# Shaping a minibinder against a Chloroflexota diphosphokinase

The starting design is an 89-residue minibinder that lays two helices against its target, 2-amino-4-hydroxy-6-hydroxymethyldihydropteridine diphosphokinase from Chloroflexota.

Target sequence: MGLNGDVYIGLGSNIGDPVKNLKSAISAIAEISDFLVPSSVYVSSAAGFTSQPNFFNAACKIGTTLSPFELLHSLLLIENQLGRSRAFVNSPRLIDLDILLWGDLRLEAPHLRIPHPRLHERGFALAPLLEIDSSLVHPYSHIELRDFYERLPAAEKPLALIV

Starting design: MKNNRRYLVLEIEFLKDQMENSKNNPDGLKVILELMEDIMELFKEILDDDDDDDDDDDDDDDDHVSDEELYELFKEFKELFKKVKKSQQ

Structure prediction before any mutation:
């Protein structure tokens, strides 16, 4: 018996060509998914951090027959393959992929925590999720994710890119 | 800490399966070995510091893994890790 509920994956990039990196990752995730619904790309200008590059985020909802650990392993492979630079050893990772939610699943293992433990604190994760489904609820607190998002400071709320 | 042992066991069993299935995939095996190294360090912390709790009662059959079960799983995991790491030379 497989797990019920839709799976939400968060994506982030702030080096190289982040929009291209996000699109490449979404394509790779789609190849291992039964279906995929992406969000827009969001940018965190980091108005208080002028010395740091902009951070770009997206999310996608997928259908999958993979177990949570099988999906984690696939996402780590995608990160490794997309983040491999031939320039030097230990090159920075071009893309971060996280499982944010899996229906109402609660799972806490050394390398896999669902829901993502800081989901409720991260505007850059919440905004793209809420674009896909504004009715999402946190599995532990049963609080709607939009309530967490609305309580965040304005500086923590990213902007959708107009394309 | 002790309530998360079930999921620790599940991740370890997954990693064991993936090591067998990834023998001919160097990129996949590299990812798995990095995760296993983290797990080995976690085992050291669990087994070194909590010896006085190894005779737990049976009130949570699905949610609790005894120190003995963890130790046996660690022994199996350690042997497999050494075997795979050696084969990469």
């Amino acid at each position: 018996m497989g797990l019920n509920g839709d799976v939400y994956i968060g994506l982030g990039s702030n080096i190289g060509d982040p929009v291209k990196n996000l699109k490449s990752a979404i394509s790779a995730i789609a190849e291992i998914s039964d279906f995929l619904v992406p969000s827009s790309v969001y940018v965190s200008s980091a108005a208080g951090f002028t010395s740091q590059p902009n951070f770009f985020n997206a999310a996608c909802k997928i259908g999958t027959t993979l177990s949570p650990f099988e999906l984690l392993h696939s996402l780590l492979l995608i990160e490794n393959q997309l983040g491999r630079s031939r320039a030097f050893v230990n090159s920075p990772r071009l893309i971060d992929l996280d499982i944010l939610l899996w229906g109402d699943l609660r799972l806490e293992a050394p390398h896999l925590r669902i829901p993502h433990p800081r989901l409720h604190e991260r505007g850059f994760a919440l905004a793209p999720l809420l674009e896909i489904d504004s009715s999402l609820v946190h599995p532990y607190s049963h609080i709607e994710l939009r309530d967490f998002y609305e309580r965040l400071p304005a500086a923590e709320k990213p902007l959708a890119l107009i394309v | 800490m002790k309530n998360n042992r079930r999921y620790l066991v599940l991740e370890i069993e997954f990693l064991k399966d993936q090591m067998e299935n990834s023998k001919n995939n160097p990129d996949g095996l590299k990812v798995i070995l990095e995760l296993m190294e983290d797990i080995m360090e976690l085992f050291k912390e669990i087994l070194d510091d909590d010896d006085d709790d190894d005779d737990d009662d049976d009130d949570d059959d699905d949610d609790h893994v005894s120190d003995e079960e963890l130790y046996e799983l660690f022994k199996e995991f350690k042997e497999l890790f050494k075997k795979v790491k050696k084969s990469q030379q």

The binder's first helix presents Tyr7, Leu8, Glu11 and Phe14, and its second presents Val31, Leu35, Asp38, Ile39 and Leu42. They face a target helix (Phe69 to Asn80), a target strand (Arg106 to Ala109) and the following loop (Pro110 and His111). Every structure and effect on binding here is a computed prediction, not a measurement.

## 1. L35M

Binder Leu35, in the second helix, rests on the target's Leu76 and His111. For binding, L35M is predicted to be inconsequential. Methionine keeps the His111 contact and loses Leu76, suggesting some latitude here. The working design keeps leucine.

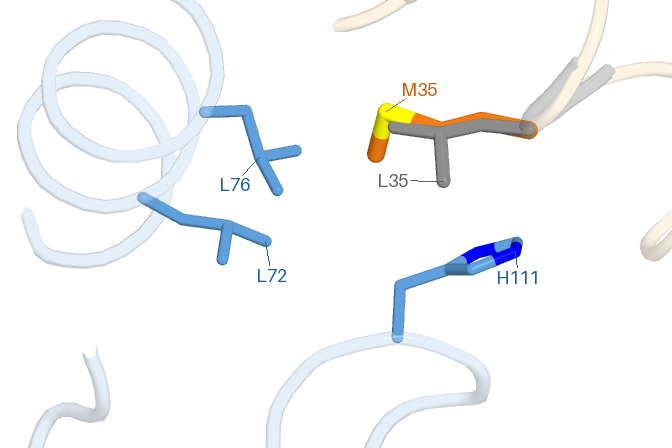
L35M near target Leu76 and His111, with the old side chain gray, the new one orange and target residues blue. Dashes in these pictures mark polar contacts in a single prediction; a bond that most other predictions lack is treated as absent in the text.

## 2. L8R

Binder Leu8, in the first helix, packs against target Pro110. When L8R is introduced, predicted binding declines sharply, and the mutant has no reliable placement on the target. A charged side chain probably makes a poor cover for proline's nonpolar ring.

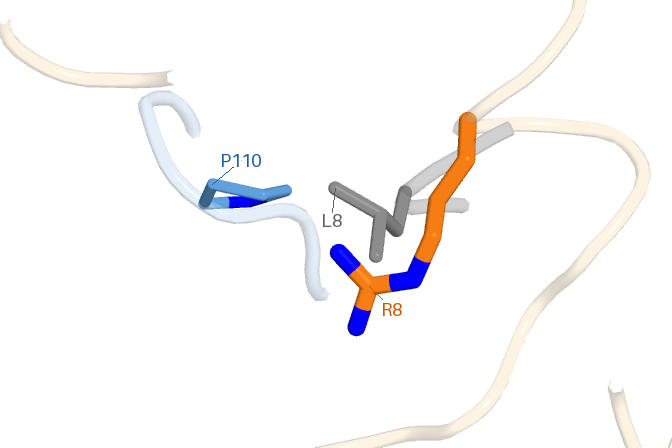
L8R beside target Pro110.

## 3. E11T and G28Q

Binder Glu11 touches target Phe69, Pro110 and His111, hydrogen bonding to both the backbone and side chain of His111. Gly28, in the second helix, grazes target His73 and Leu77. This mutant is expected to be far less able to bind, and its position is uncertain. Threonine may be too short to reach His111, though either replacement could be responsible.

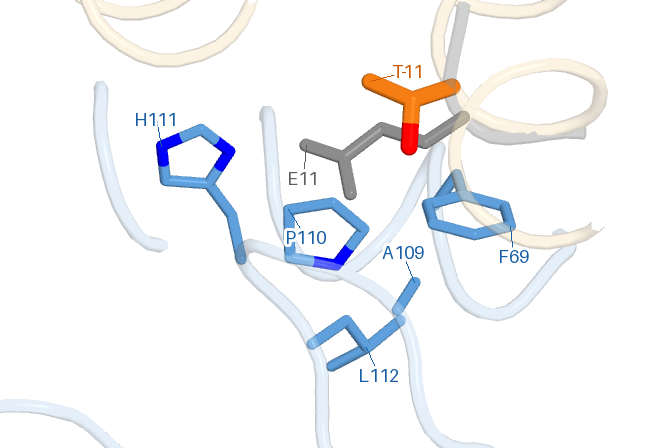
E11T, overlaid on the earlier pose, near target Phe69, Pro110 and His111.

## 4. L10V

Binder Leu10 only brushes target Phe69. The predicted verdict on L10V is much worse, with no dependable binding arrangement. So light a contact does not explain the loss, although valine's weaker preference for helices may contribute.

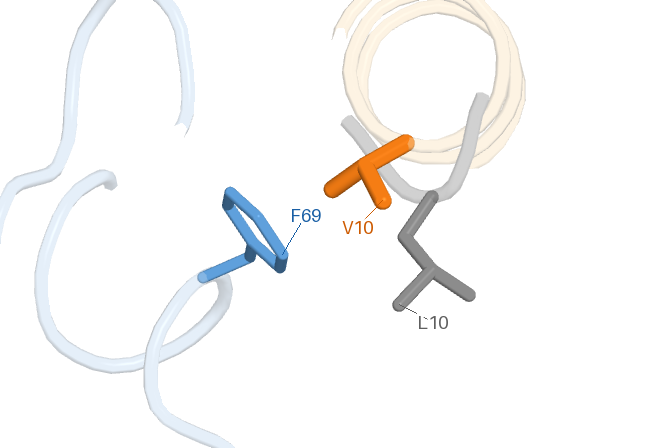
L10V, overlaid on the earlier pose, beside target Phe69.

## 5. V31I

Binder Val31 sits against Leu76 and Leu77 of the target helix. Benchmarked against the working design, V31I ranks higher for predicted binding. Isoleucine touches the same leucines, and its extra carbon probably fills this hydrophobic patch more fully. V31I joins the working design.

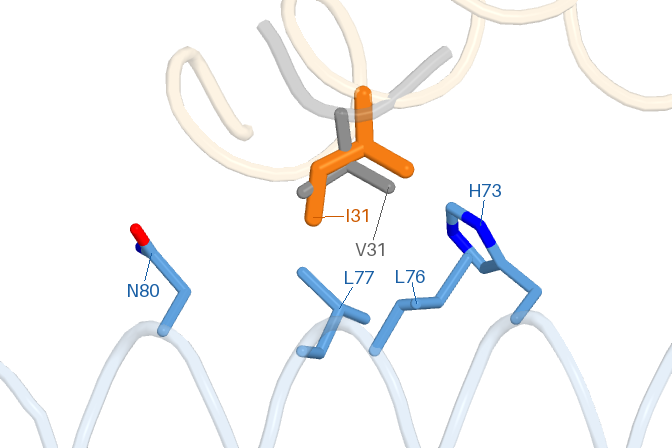
V31I among target His73, Leu76 and Leu77.

## 6. Y7I

Binder Tyr7 lies along target Leu107, Glu108 and Ala109 and hydrogen bonds to the backbone of Arg106. Y7I is predicted to be very harmful to binding, leaving no credible pose. Isoleucine's side chain cannot hydrogen bond, so it may leave the strand's polar backbone without a partner.

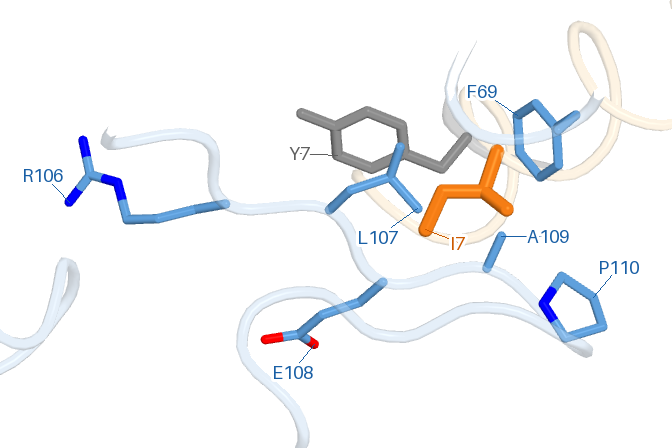
Y7I, overlaid on the earlier pose, along target Arg106 to Ala109.

## 7. F14V and G28A

Binder Phe14 covers target Phe69, Glu70 and His73, while Gly28 skims His73 and Leu77. With both replacements, modelled binding falls steeply and the binder cannot be placed with confidence. Losing a broad ring between two target rings is a plausible cause, but alanine's share is unknown.

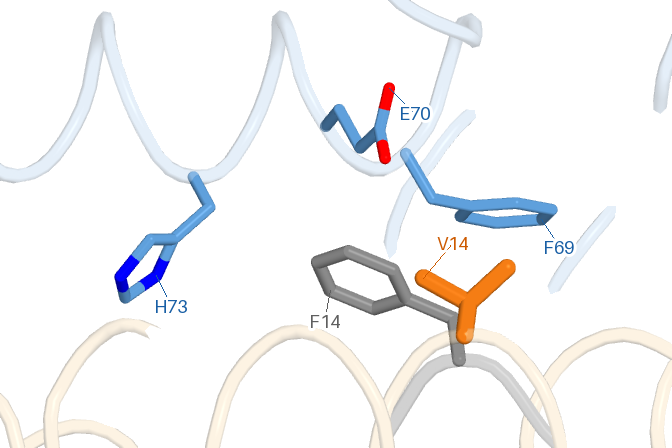
F14V, overlaid on the earlier pose, near target Phe69, Glu70 and His73.

## 8. F14M and L42E

This mutant replaces the same Phe14 along with binder Leu42, which leans on target Pro110. It is predicted to be much less able to bind, and no trustworthy pose emerges. Methionine lacks a flat aromatic face, and glutamate brings charge to a nonpolar contact. Either could be costly.

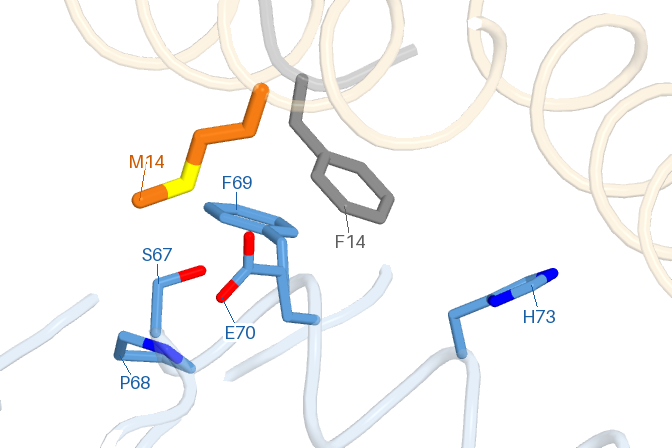
F14M near target Phe69, Glu70 and His73.

## 9. Y7R and E11I

Binder Tyr7 hydrogen bonds to the target strand, and Glu11 to target His111. The pair comes out far worse in prediction, without a settled placement. Isoleucine cannot make glutamate's hydrogen bonds, and arginine may be unwelcome near target Arg106, but the effects cannot be separated.

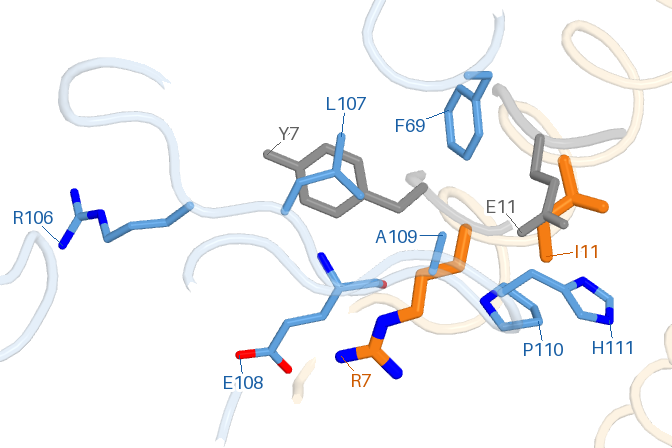
Y7R and E11I, overlaid on the earlier pose, near target Arg106 to His111.

## 10. F14W and G28T

Binder Phe14 contacts target Phe69, Glu70 and His73, and Gly28 lies at the edge of His73 and Leu77. Against the working design, this mutant ranks lower for predicted binding. Tryptophan keeps Phe69 and His73 but loses Glu70. Threonine now presses on His73, while binder Ile32 loses its contact there. Two larger side chains may crowd this histidine.

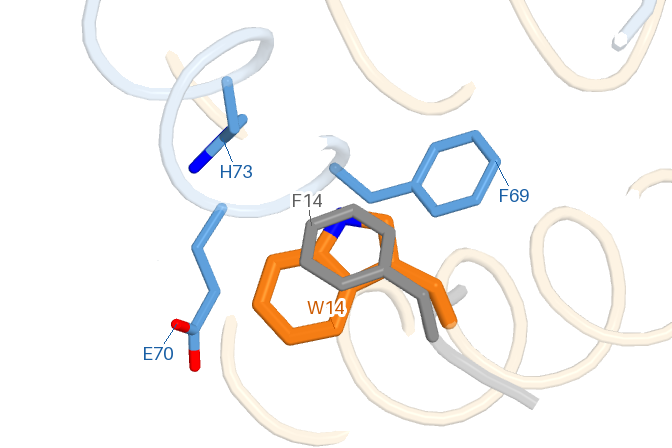
F14W against target Phe69, Glu70 and His73.

## 11. I32S and I39N

In the binder's second helix, Ile32 touches target His73, and Ile39 meets Pro110 and His111. Together the replacements are predicted to harm binding. Ser32 and the backbone of binder Gly28 hydrogen bond to His73, and binder Leu10 settles onto Phe69, but Asn39 hardly reaches the loop. These gains apparently fail to repay the lost hydrophobic packing.

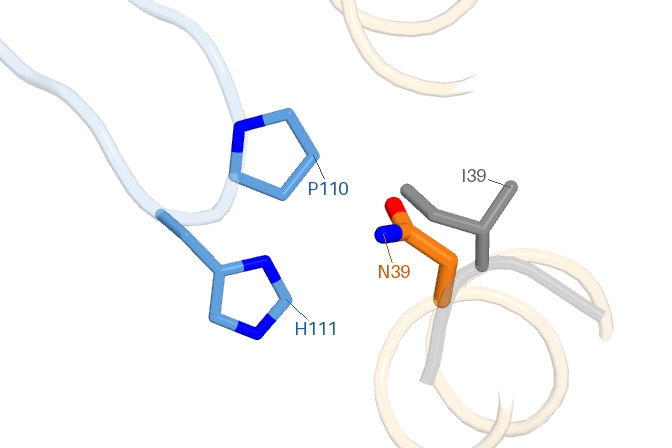
I39N beside target Pro110 and His111.

## 12. E11Q and L42Y

Binder Glu11 hydrogen bonds to target His111, and Leu42 rests on Pro110. When these replacements enter the working design, predicted binding drops greatly and the pose becomes unreliable. Glutamine keeps glutamate's length but loses its charge and one acceptor oxygen. That may matter, or tyrosine may be too bulky beside Pro110.

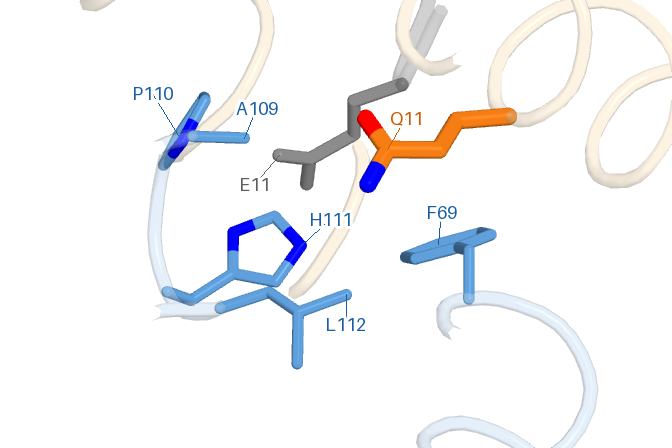
E11Q near target Phe69, Pro110 and His111.

## 13. Q18R and G28S

Binder Gln18, in the first helix, makes only glancing contact with target His73, as Gly28 does with His73 and Leu77. This mutant is expected to be better able to bind. Arg18 packs against His73 and Ser28 hydrogen bonds to it, so the gain plausibly comes from engaging that ring more fully, though neither replacement is tested alone. Both are carried forward.

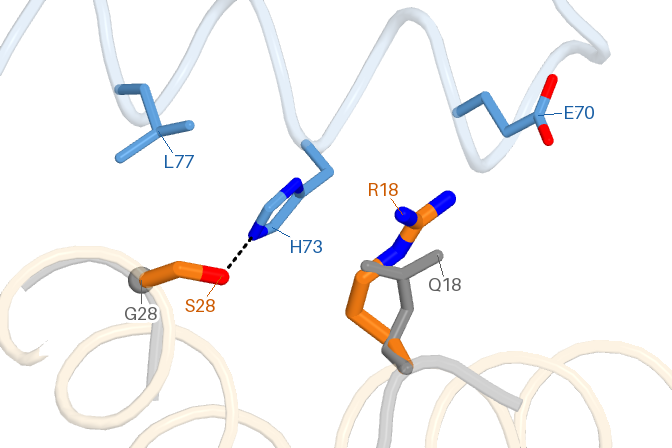
G28S and Q18R around target Glu70, His73 and Leu77.

## 14. N3L and L10A

Binder Asn3, in the loop before the first helix, lightly touches target Glu108, and Leu10 lightly touches Phe69. The predicted result is far worse, with no convincing placement. These faint contacts explain little, but the result echoes L10V and hints that Leu10 matters more than it appears to.

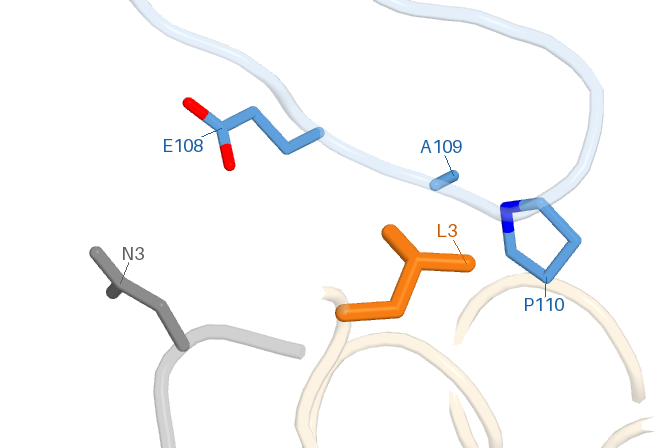
N3L, overlaid on the earlier pose, near target Glu108 and Pro110.

## 15. F14P and D27E

Binder Phe14 spans target Phe69, Glu70 and His73, while Asp27, in the second helix, just reaches Leu77 and Asn80. Compared with the working design, the mutant ranks far lower for predicted binding.

The binder shifts, and Pro14 holds only Glu70. Glu27 hydrogen bonds to target Asn80 and forms a salt bridge with Arg84, and binder Glu11 and Leu15 gain contacts around Phe69. However, Tyr7 loses Glu108 and Ala109, and Leu8 loses Pro110. Proline, which removes the aromatic ring and disrupts helices, is the likelier cause.

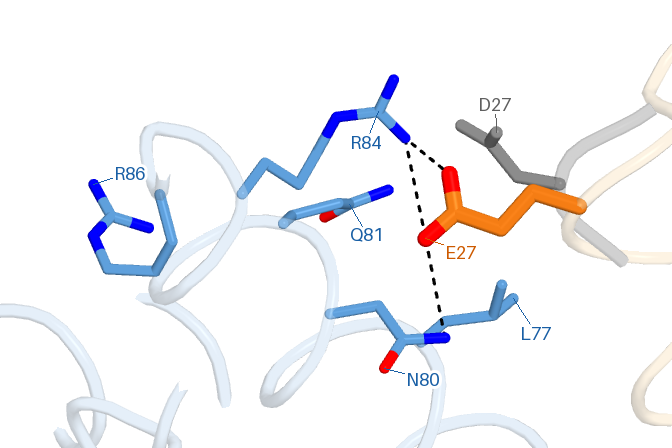
D27E near target Leu77, Asn80 and Arg84.

## 16. Y7D and I12A

Binder Tyr7 runs along the target strand, bonded to the Arg106 backbone, while Ile12 has no consistent target contact. For binding, the pair is predicted to be beneficial, and both replacements enter the working design.

Asp7 still packs along Leu107 to Ala109 but hydrogen bonds to the Glu108 backbone instead. Ala12 stays clear of the target. Binder Met1 now touches target Pro117 and Arg113, bonding to the latter through its own backbone. Position 7 evidently needs no ring, and a backbone hydrogen bond may be what counts, although I12A could share the credit.

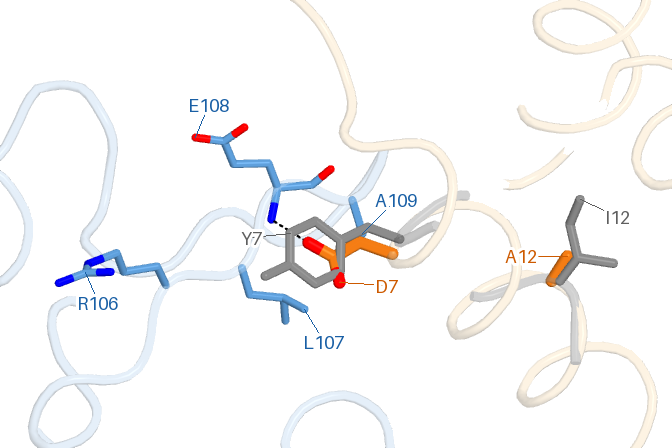
Y7D and I12A, with target Arg106 to Ala109.

## 17. D7E and R18Y

Binder Asp7 hydrogen bonds to the target's Glu108 backbone, and in the current working design Arg18 forms a salt bridge with target Glu70. With both replaced, predicted binding declines. Glu7 keeps the packing but loses the hydrogen bond, and Tyr18 trades the salt bridge for contact with His73. The binder's N-terminus also loses its hydrogen bonds to Arg113 and its contact with Pro117. Glutamate may be too long here, though losing arginine's charge could matter as much.

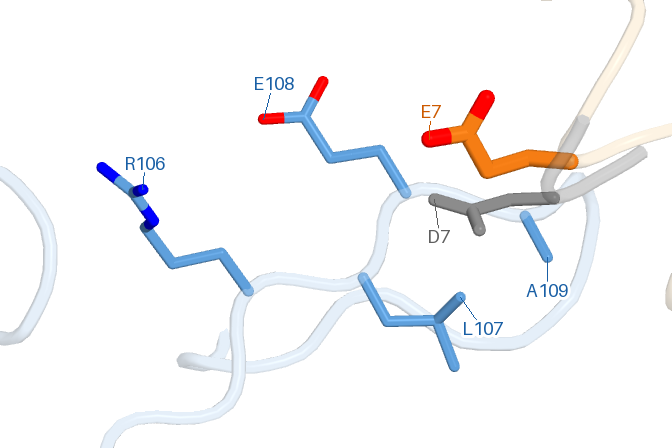
D7E along target Arg106 to Ala109.

## What this target wants

The best design is mutant 16, which carries Y7D, I12A, Q18R, G28S and V31I. Its modelled interface is confident, and its predicted binding ranks far above the starting design's.

Final design: MKNNRRDLVLEAEFLKDRMENSKNNPDSLKIILELMEDIMELFKEILDDDDDDDDDDDDDDDDHVSDEELYELFKEFKELFKKVKKSQQ

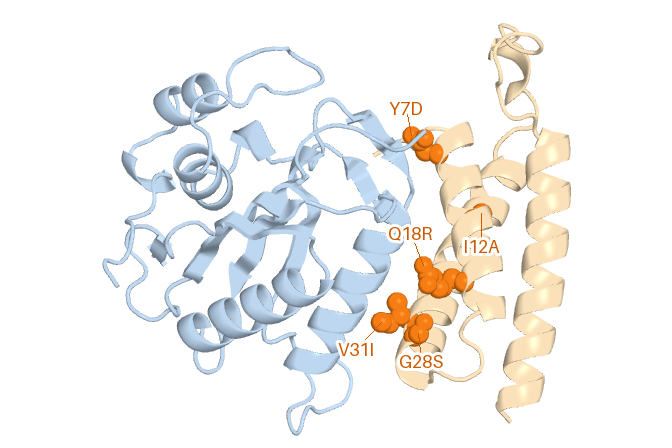
The final complex, with the target pale blue, the binder pale orange and side chains that differ from the start as orange spheres.

Along the target helix, the predictions favor binder Phe14 over Phe69 and His73, Leu10 beside Phe69, and isoleucine over valine at position 31, against Leu76 and Leu77. They also favor a small hydrogen-bonding serine at position 28 for His73, together with a positive Arg18 near Glu70.

At the target loop, they favor keeping Glu11 bonded to His111 and nonpolar Leu8, Ile39 and Leu42 around Pro110. Binder Asp38 also bonds to His111 but is untested, and position 35 accepts leucine or methionine. Along the strand, they favor a side chain at position 7 that hydrogen bonds to the backbone, with Asp7, alongside Ala12, ranking best.

The predictions argue against charge beside Pro110, a shorter side chain at position 10, isoleucine at position 7, and trading hydrophobic packing for new hydrogen bonds. Every mutant that replaces Glu11 or Phe14 also fares worse, though each carries a second replacement, so those two cautions remain inferences.